# An antibody interface on a 3-hydroxyacyl-CoA dehydrogenase family protein

The surface covered by the binder was largely helical, with exposed hydrophobic side chains lying among acidic and basic ones. It belonged to a 3-hydroxyacyl-CoA dehydrogenase family protein from Methylobacterium, and the binder was an antibody Fv. None of the designs was made or assayed, and both their structures and their binding were computed.

Target sequence: MVAAMADLVRGLGQVPIVLKRFIPGYVANRIQQAISAEVFRLLGEGVAAPRDIDDAIIHGLSLRIPILGHLAKADFTGLELTQRALANGSYAPPPPRTRSETLDALCAEGRIGVMAGKGYFDWGGRPPEELFRERDRKLLALKAAMAGIGRMEGT

Starting Fv: VH: EVKLVESGGGLVQPGGSLRLSCATSGFTFDYYWMAWVRQPPGKALEWLAFIGSSDNNYTTDYSASVKGRFTISRDNSQSILYLQMNTLRAEDSATYYCARGLISQSPEAYWGQGTLVTVSA VL: QVLMTQTPLSLPVSLGDQASISCRSSQSLLHSNGINYLEWYLQKPGQSPKLLIYKASNRASGVPDRFSGSGSGTDFTLKISRVEAEDLGVYYCFQALHSPPTFGGGTKLEIK

In silico complex, binder last:
Amino acid sequence: MVAAMADLVRGLGQVPIVLKRFIPGYVANRIQQAISAEVFRLLGEGVAAPRDIDDAIIHGLSLRIPILGHLAKADFTGLELTQRALANGSYAPPPPRTRSETLDALCAEGRIGVMAGKGYFDWGGRPPEELFRERDRKLLALKAAMAGIGRMEGT
Amino acid sequence: EVKLVESGGGLVQPGGSLRLSCATSGFTFDYYWMAWVRQPPGKALEWLAFIGSSDNNYTTDYSASVKGRFTISRDNSQSILYLQMNTLRAEDSATYYCARGLISQSPEAYWGQGTLVTVSA
Amino acid sequence: QVLMTQTPLSLPVSLGDQASISCRSSQSLLHSNGINYLEWYLQKPGQSPKLLIYKASNRASGVPDRFSGSGSGTDFTLKISRVEAEDLGVYYCFQALHSPPTFGGGTKLEIK
């Protein structure tokens, strides 16, 4: 799907917790691109179905991120363990790609997302505006809960 | 209930500066593209700028009429959109609207009521 | 930049009439994915614009079914099957497929 000019322009965003140095491209977006690259590989190799991938993210990764982020979470794991895992070289990132056979197939079938009622998932014939409103309601509730719980920060 | 409320308009001399604000509520501001659009009195709508969501690395773009003079920005912690307007000209006199949904991100679009900017020599 | 030309500039009608408004773009709004990225907005007197139609033919949330959009490529039409008083105002077409995003010049729908 092309959201026209959005797809043509890569700008510099502002990060709410701003370090004075910026890497080319927005930090959160670069991390998300790395996640997407691995997800495309998992889908393309048939390792896991879309629901299995999302379940792994939700249950295996996301719970600690709103409280700790990624680096404070690593401090709890112990950096020497991370150092040893990196040195073992057991993970190789997927090669660069400009296409995904999975995405191409979905788009060819008209499965282009919530606005079409289907993408990786079927959305039960529900109107798109109801789905967006439900998503926003749940995210606003989560944001409020996290404000009450708070984050854990080092200095 | 989605709300967008512009403020910061007023009377300014040519060459002056203003900063417009758009206070938003009722939606997950961080995940929506936002835009500024203006309308001179009795004239057509003119798109000015957009700023992308977190999913799009907050990318920005500007119309040629304001590029280099205006800067769009957002404060996601306060859910406020900004337009910094420098080197104002008489032709910048218009009602300024903030908007959600001008790039078909969802089937709903919301606009504020607008704030009037008058640039008078 | 993409020029969006609306005709007519003014469209006087009687209540209950059918109305038809044209928008022509200087470049195709048909993307290679088969979708036409053309929107229609209505600005009622003294109000902010409101979305009526997106992707050329899809009605936005809460828009009555008397509004319909059609067309492809460079030629698009908004039709109102039976004009009501609340339909009066200025209609704009809009594209954001090509940089920069552009509005049409507007078509004023008004009572004869």

Binder residues are labelled heavy or light and numbered sequentially along each chain; all others belong to the target. Each round introduced mutations into the baseline, the best design up to that point.

## The heavy-chain loops

Round 1 combined heavy D55L/P107V. Heavy Asp55, in CDR-H2, had grazed Asn29 and Gln32, while heavy Pro107, in CDR-H3, had nestled against Met115, Pro128, Glu129 and Phe132. The variant was predicted to bind more loosely than the baseline. It could not be placed reliably on the target. Losing the rigid, well-packed proline was a plausible cause, although the two mutations were not separated.

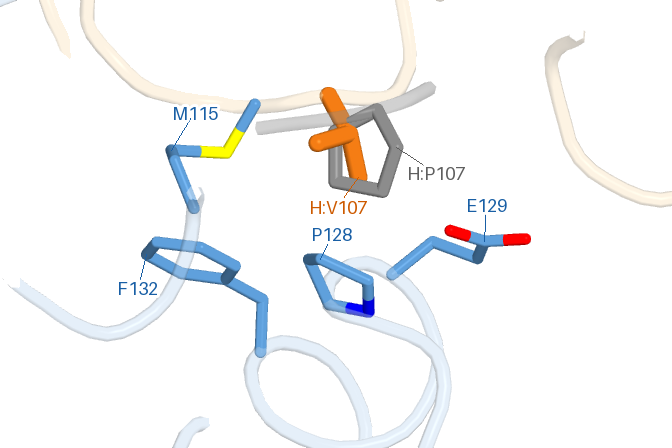
Heavy P107V is shown with the old side chain in gray, the new one in orange, and target Met115, Pro128, Glu129 and Phe132 in blue. These views use one predicted model apiece and draw its polar contacts as dashes; a bond that most other predictions lack is treated as absent in the text.

Round 2 introduced heavy E108M, replacing a CDR-H3 glutamate that had rested against Glu129 and formed a salt bridge with Arg133. Carrying this mutation, the binder was expected to bind much like the baseline, which was retained. The methionine found no stable partner, and light Ser61 left Glu129 as the pose shifted. New contacts may have compensated: the heavy Ser54 backbone hydrogen-bonded to Asn29, heavy Leu102 met Met115, and heavy Ile103 met Phe132.

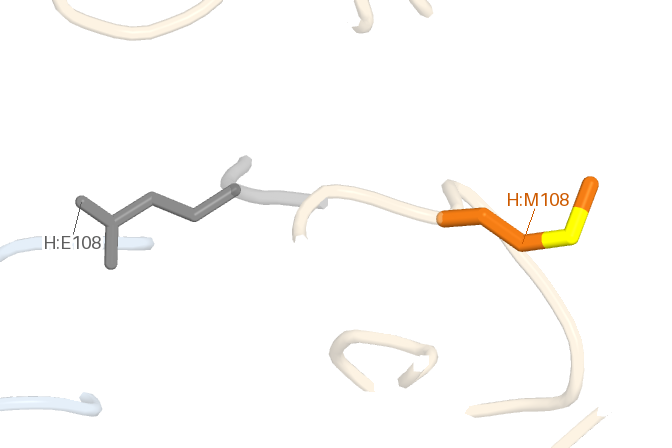
Heavy E108M is shown with the old binder laid onto the new pose and no target residue near enough to draw.

Round 3 paired heavy N57L/S106Y. Heavy Asn57, in CDR-H2, had hydrogen-bonded to the Tyr26 backbone and lain against Tyr26 and Asn29; heavy Ser106, in CDR-H3, had only brushed Met115 and Phe132. The binder ended up with weaker predicted binding, and no dependable pose emerged. Leucine cannot reproduce the amide's hydrogen bond, and tyrosine may have crowded CDR-H3, so either could have been responsible.

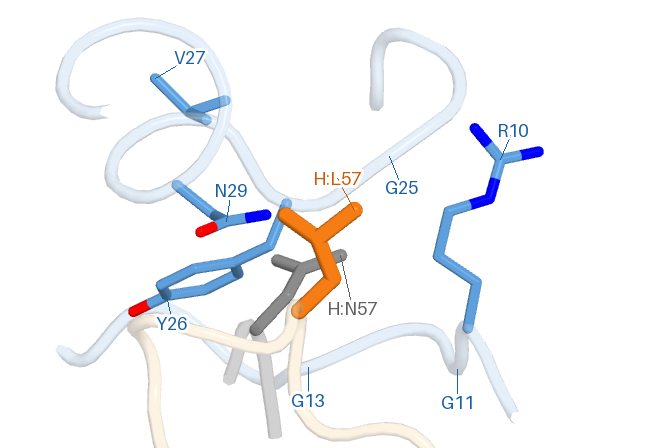
Heavy N57L is laid onto the earlier pose near target Gly25, Tyr26, Val27 and Asn29.

Round 4 made heavy F27R/R100W. Heavy Phe27, in CDR-H1, had lightly touched Asp136 and Leu140, and heavy Arg100, in CDR-H3, had just reached Asp136. The computed affinity trailed that of the baseline, and the pose was uncertain. Such faint contacts explained little, though these residues may have supported the shapes of their loops.

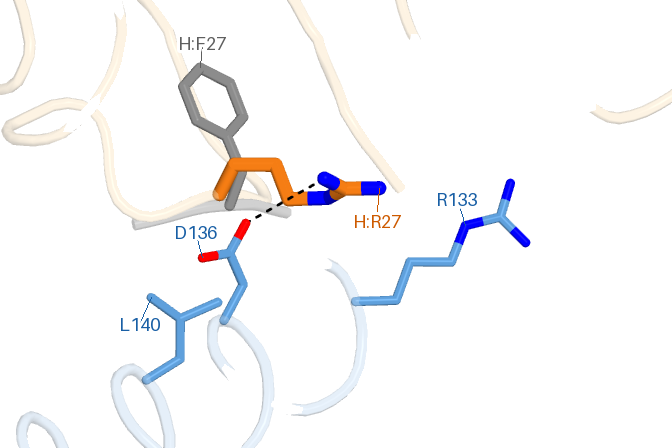
Heavy F27R is shown beside target Arg133, Asp136 and Leu140.

Round 5 introduced heavy D30E in CDR-H1, where the aspartate had made no lasting contact. The prediction was for tighter binding, and the variant became the baseline. In a shifted pose, heavy Glu30 formed a salt bridge with Lys143. The extra methylene group probably brought the same negative charge within reach of the lysine.

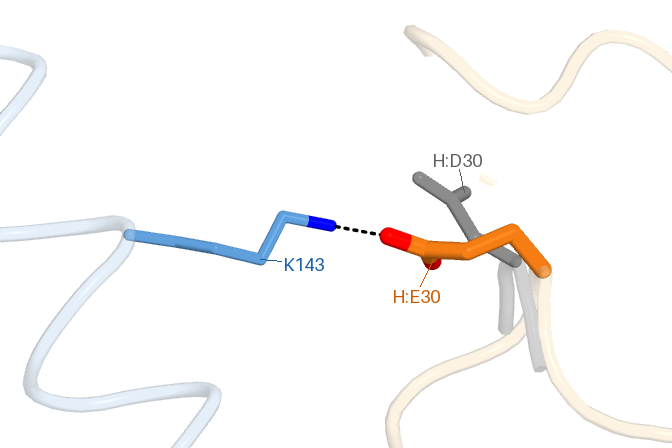
Heavy D30E is shown with target Lys143.

Round 6 combined heavy Y32L/P107R. Heavy Tyr32, in CDR-H1, had lain against Asp136 and hydrogen-bonded to both it and Arg135; heavy Pro107 had still contacted Met115, Pro128, Glu129 and Phe132. Carrying both mutations, the binder was predicted to bind far worse than the baseline. Its placement was unresolved. Leucine lacks the tyrosine hydroxyl, and a long, charged arginine probably fitted the proline's site poorly, but their separate costs were unknown.

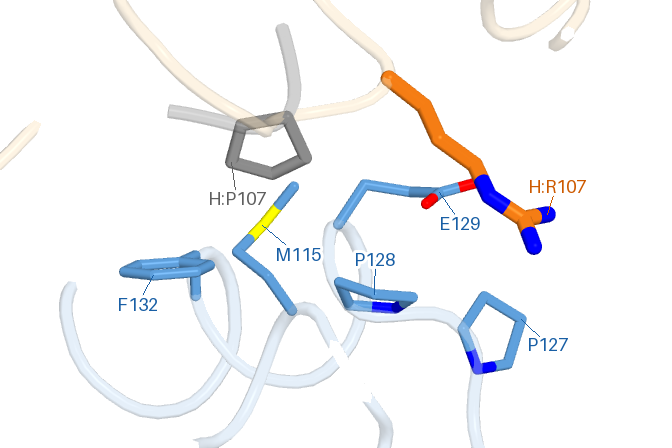
Heavy P107R is laid onto the earlier pose among target Met115, Pro127, Pro128, Glu129 and Phe132.

## CDR-H3 and the edge of CDR-H2

Round 7 made heavy S104M/S106E, replacing CDR-H3 serines that had no persistent target contact in this baseline. With this pair, the binder ended up binding better in the model, and both mutations were carried forward. Heavy Met104 rested against Val2, whereas heavy Glu106 only skimmed Met115 and Phe132. As the pose moved, heavy Tyr32 reached Phe132, heavy Tyr110 hydrogen-bonded to Glu129, and light Lys55 hydrogen-bonded to the Met115 backbone. These gains apparently outweighed the loss of the salt bridge between heavy Glu108 and Arg133, although neither mutation could be credited individually.

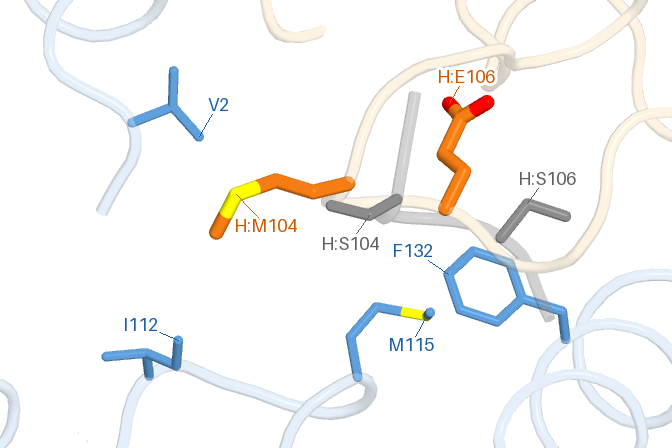
Heavy S104M/S106E is shown near target Val2, Ile112, Met115 and Phe132, with the old binder laid onto the new pose.

Round 8 paired heavy Y58D/E108K. Heavy Tyr58, in CDR-H2, had made marginal contact with Gly25, as had heavy Glu108 with Glu129. The predicted affinity roughly equalled that of the baseline, and the pair was not kept. Heavy Asp58 had no regular partner, while heavy Lys108 lay against Glu129. Lysine should suit that acidic neighbour, but any benefit was either small or offset by the other mutation.

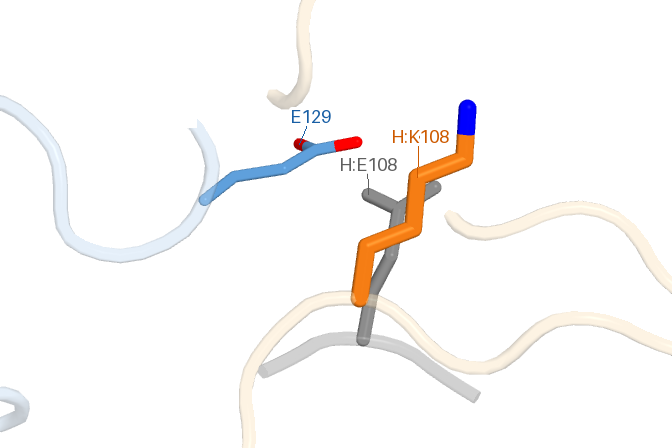
Heavy E108K is shown next to target Glu129.

## CDR-H2, CDR-L2 and the contacts around Glu129

Round 9 combined heavy S54F/light S61H. Heavy Ser54, in CDR-H2, had grazed Asn29, and light Ser61, in CDR-L2, had lacked a stable contact. Binding was predicted to be far looser than the baseline's. Yet in the shifted pose, heavy Phe54 contacted Ala28 and Gln32 and made a backbone hydrogen bond to Asn29. Light His61 pressed against Glu129 and hydrogen-bonded to it, and light Tyr54 met Met115. Heavy Tyr110 lost its bond to Glu129, suggesting that the added contacts came at the expense of a better arrangement.

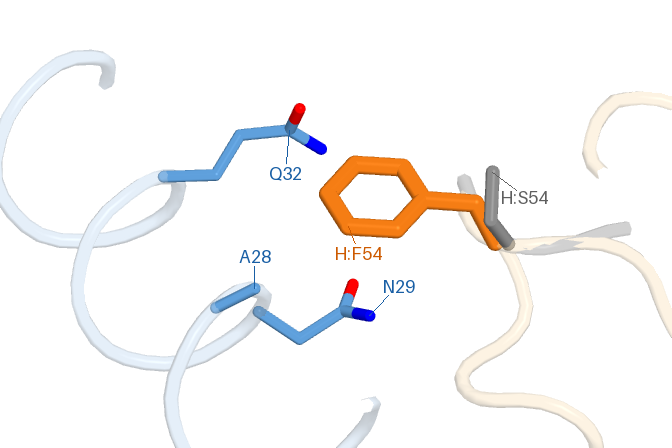
Heavy S54F is shown with target Ala28, Asn29 and Gln32.

Round 10 made heavy S54F/Y58D, replacing residues that had brushed Asn29 and Gly25, respectively. Carrying this pair, the binder was expected to bind far worse than the baseline. Neither new residue engaged the target consistently, and the bond from heavy Tyr110 to Glu129 again disappeared as the pose moved. Altering CDR-H2 may thus have disturbed contacts elsewhere.

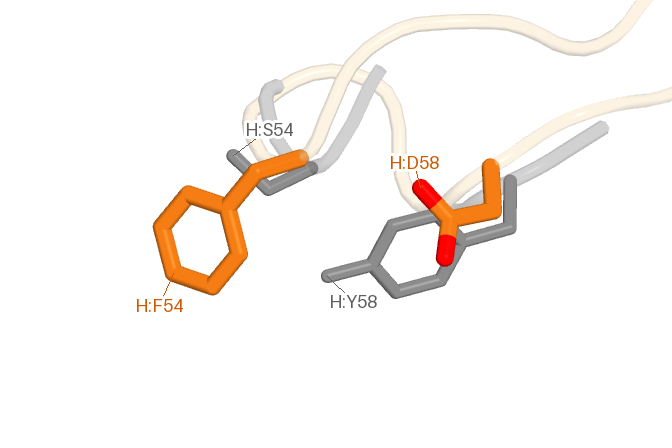
Heavy S54F/Y58D is shown with the old binder laid onto the new pose and no target residue within drawing range.

Round 11 isolated heavy S54F, at the serine that had lightly touched Asn29. The binder ended up with much weaker predicted binding and no trustworthy pose. Phenylalanine was therefore sufficient to harm this baseline, perhaps because the existing orientation could not accommodate its bulk.

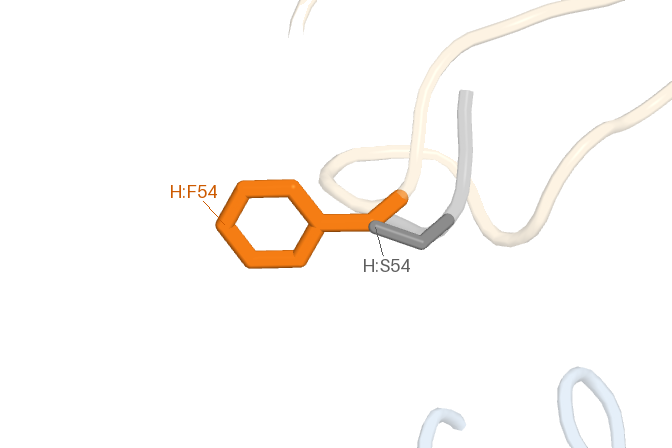
Heavy S54F is laid onto the earlier pose, with no target residue close enough to appear.

Round 12 isolated light S61H, where the serine had held no steady contact. The computed affinity fell far below that of the baseline. Light His61 again contacted and hydrogen-bonded to Glu129, and the altered pose restored the salt bridge from heavy Glu108 to Arg133. However, heavy Tyr110 lost its bond to Glu129, and light Lys55 its bond to the Met115 backbone. The histidine may have competed for Glu129 and drawn the binder out of position.

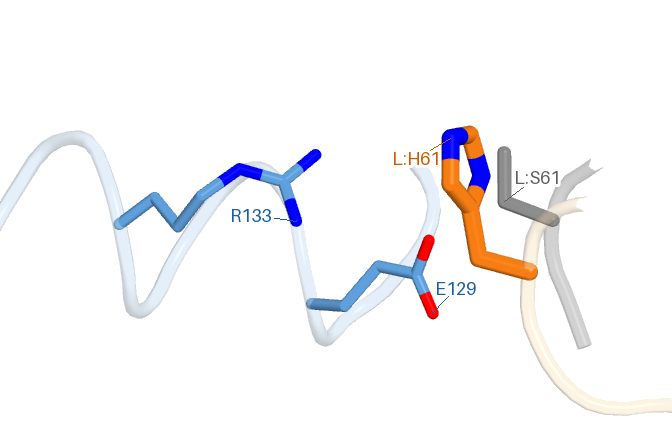
Light S61H is shown with target Glu129 and Arg133.

Round 13 combined heavy S54F/E108K, at positions that had made only glancing contact with Asn29 and Glu129, respectively. The variant was predicted to bind more tightly and became the baseline. In the new pose, heavy Phe54 rested on Ala28 with a backbone hydrogen bond to Asn29, heavy Lys108 lay against Glu129, and heavy Asp55 gained a hydrogen bond to Gln32. The phenylalanine had been damaging alone, and the lysine had brought no gain alongside heavy Y58D, so the two may have depended on each other. A positive charge beside Glu129 possibly favored an orientation that accommodated the ring, although heavy E108K was never examined alone.

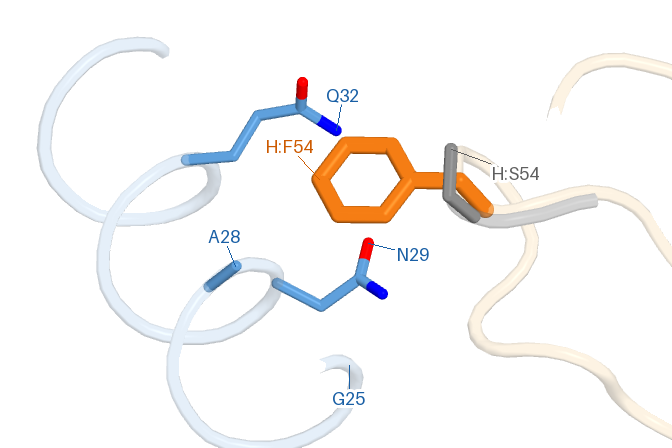
Heavy S54F is shown among target Gly25, Ala28, Asn29 and Gln32.

Round 14 paired heavy Y58D/light S61H. Heavy Tyr58 had skimmed Gly25, and light Ser61 had remained without a regular partner. Carrying these mutations, the binder was predicted to bind like the baseline, which was retained. Neither new residue made a lasting contact, and heavy Asp55 lost its bond to Gln32. The histidine did not engage Glu129 here, which may explain why it was tolerated.

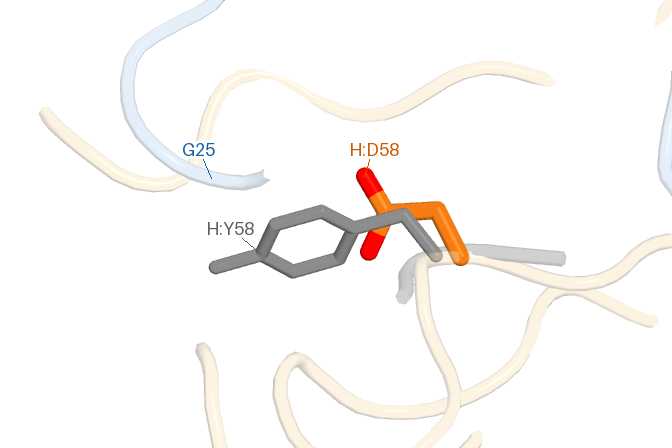
Heavy Y58D is shown beside target Gly25.

## The interface as a whole

The best design came from round 13 and carried heavy D30E/S54F/S104M/S106E/E108K with an unchanged light chain. It was predicted to bind far better than the starting Fv, and its interface was modelled with moderate confidence.

Final Fv: VH: EVKLVESGGGLVQPGGSLRLSCATSGFTFEYYWMAWVRQPPGKALEWLAFIGSFDNNYTTDYSASVKGRFTISRDNSQSILYLQMNTLRAEDSATYYCARGLIMQEPKAYWGQGTLVTVSA VL: QVLMTQTPLSLPVSLGDQASISCRSSQSLLHSNGINYLEWYLQKPGQSPKLLIYKASNRASGVPDRFSGSGSGTDFTLKISRVEAEDLGVYYCFQALHSPPTFGGGTKLEIK

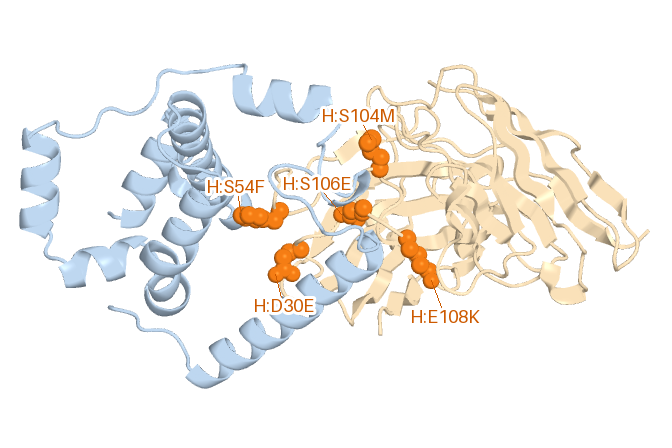
The final complex is shown with the target in pale blue, the binder in pale orange, and side chains that differ from the start as orange spheres.

The predictions favored a CDR-H1 that matched both the polar and the hydrophobic parts of the helical surface. Heavy Thr28 and heavy Tyr32 supplied hydrogen bonds to Asp136, heavy Tyr31 covered Leu139, and heavy position 30 called for an acid long enough to reach Lys143. In CDR-H3, they favored compact heavy Pro107 against Met115 and Phe132, with heavy Lys108 and heavy Tyr110 engaging Glu129. Heavy Met104 and heavy Glu106 helped as a pair, though neither remained a principal contact. In CDR-H2, polar heavy Asp55 and heavy Asn57 bonded to Gln32 and Asn29, while aromatic heavy Phe54 was favored only alongside heavy Lys108. Light His31, light Asn33 and light Lys55 completed the interface at Ile112, Gly110 and Met115.

The predictions argued against replacing heavy Tyr32, Asn57 or Pro107, or heavy Phe27 and Arg100, although all of that evidence came from paired mutations. They also disfavored heavy Phe54 without its accompanying lysine, and new contacts gained at the cost of the hydrogen bond between heavy Tyr110 and Glu129.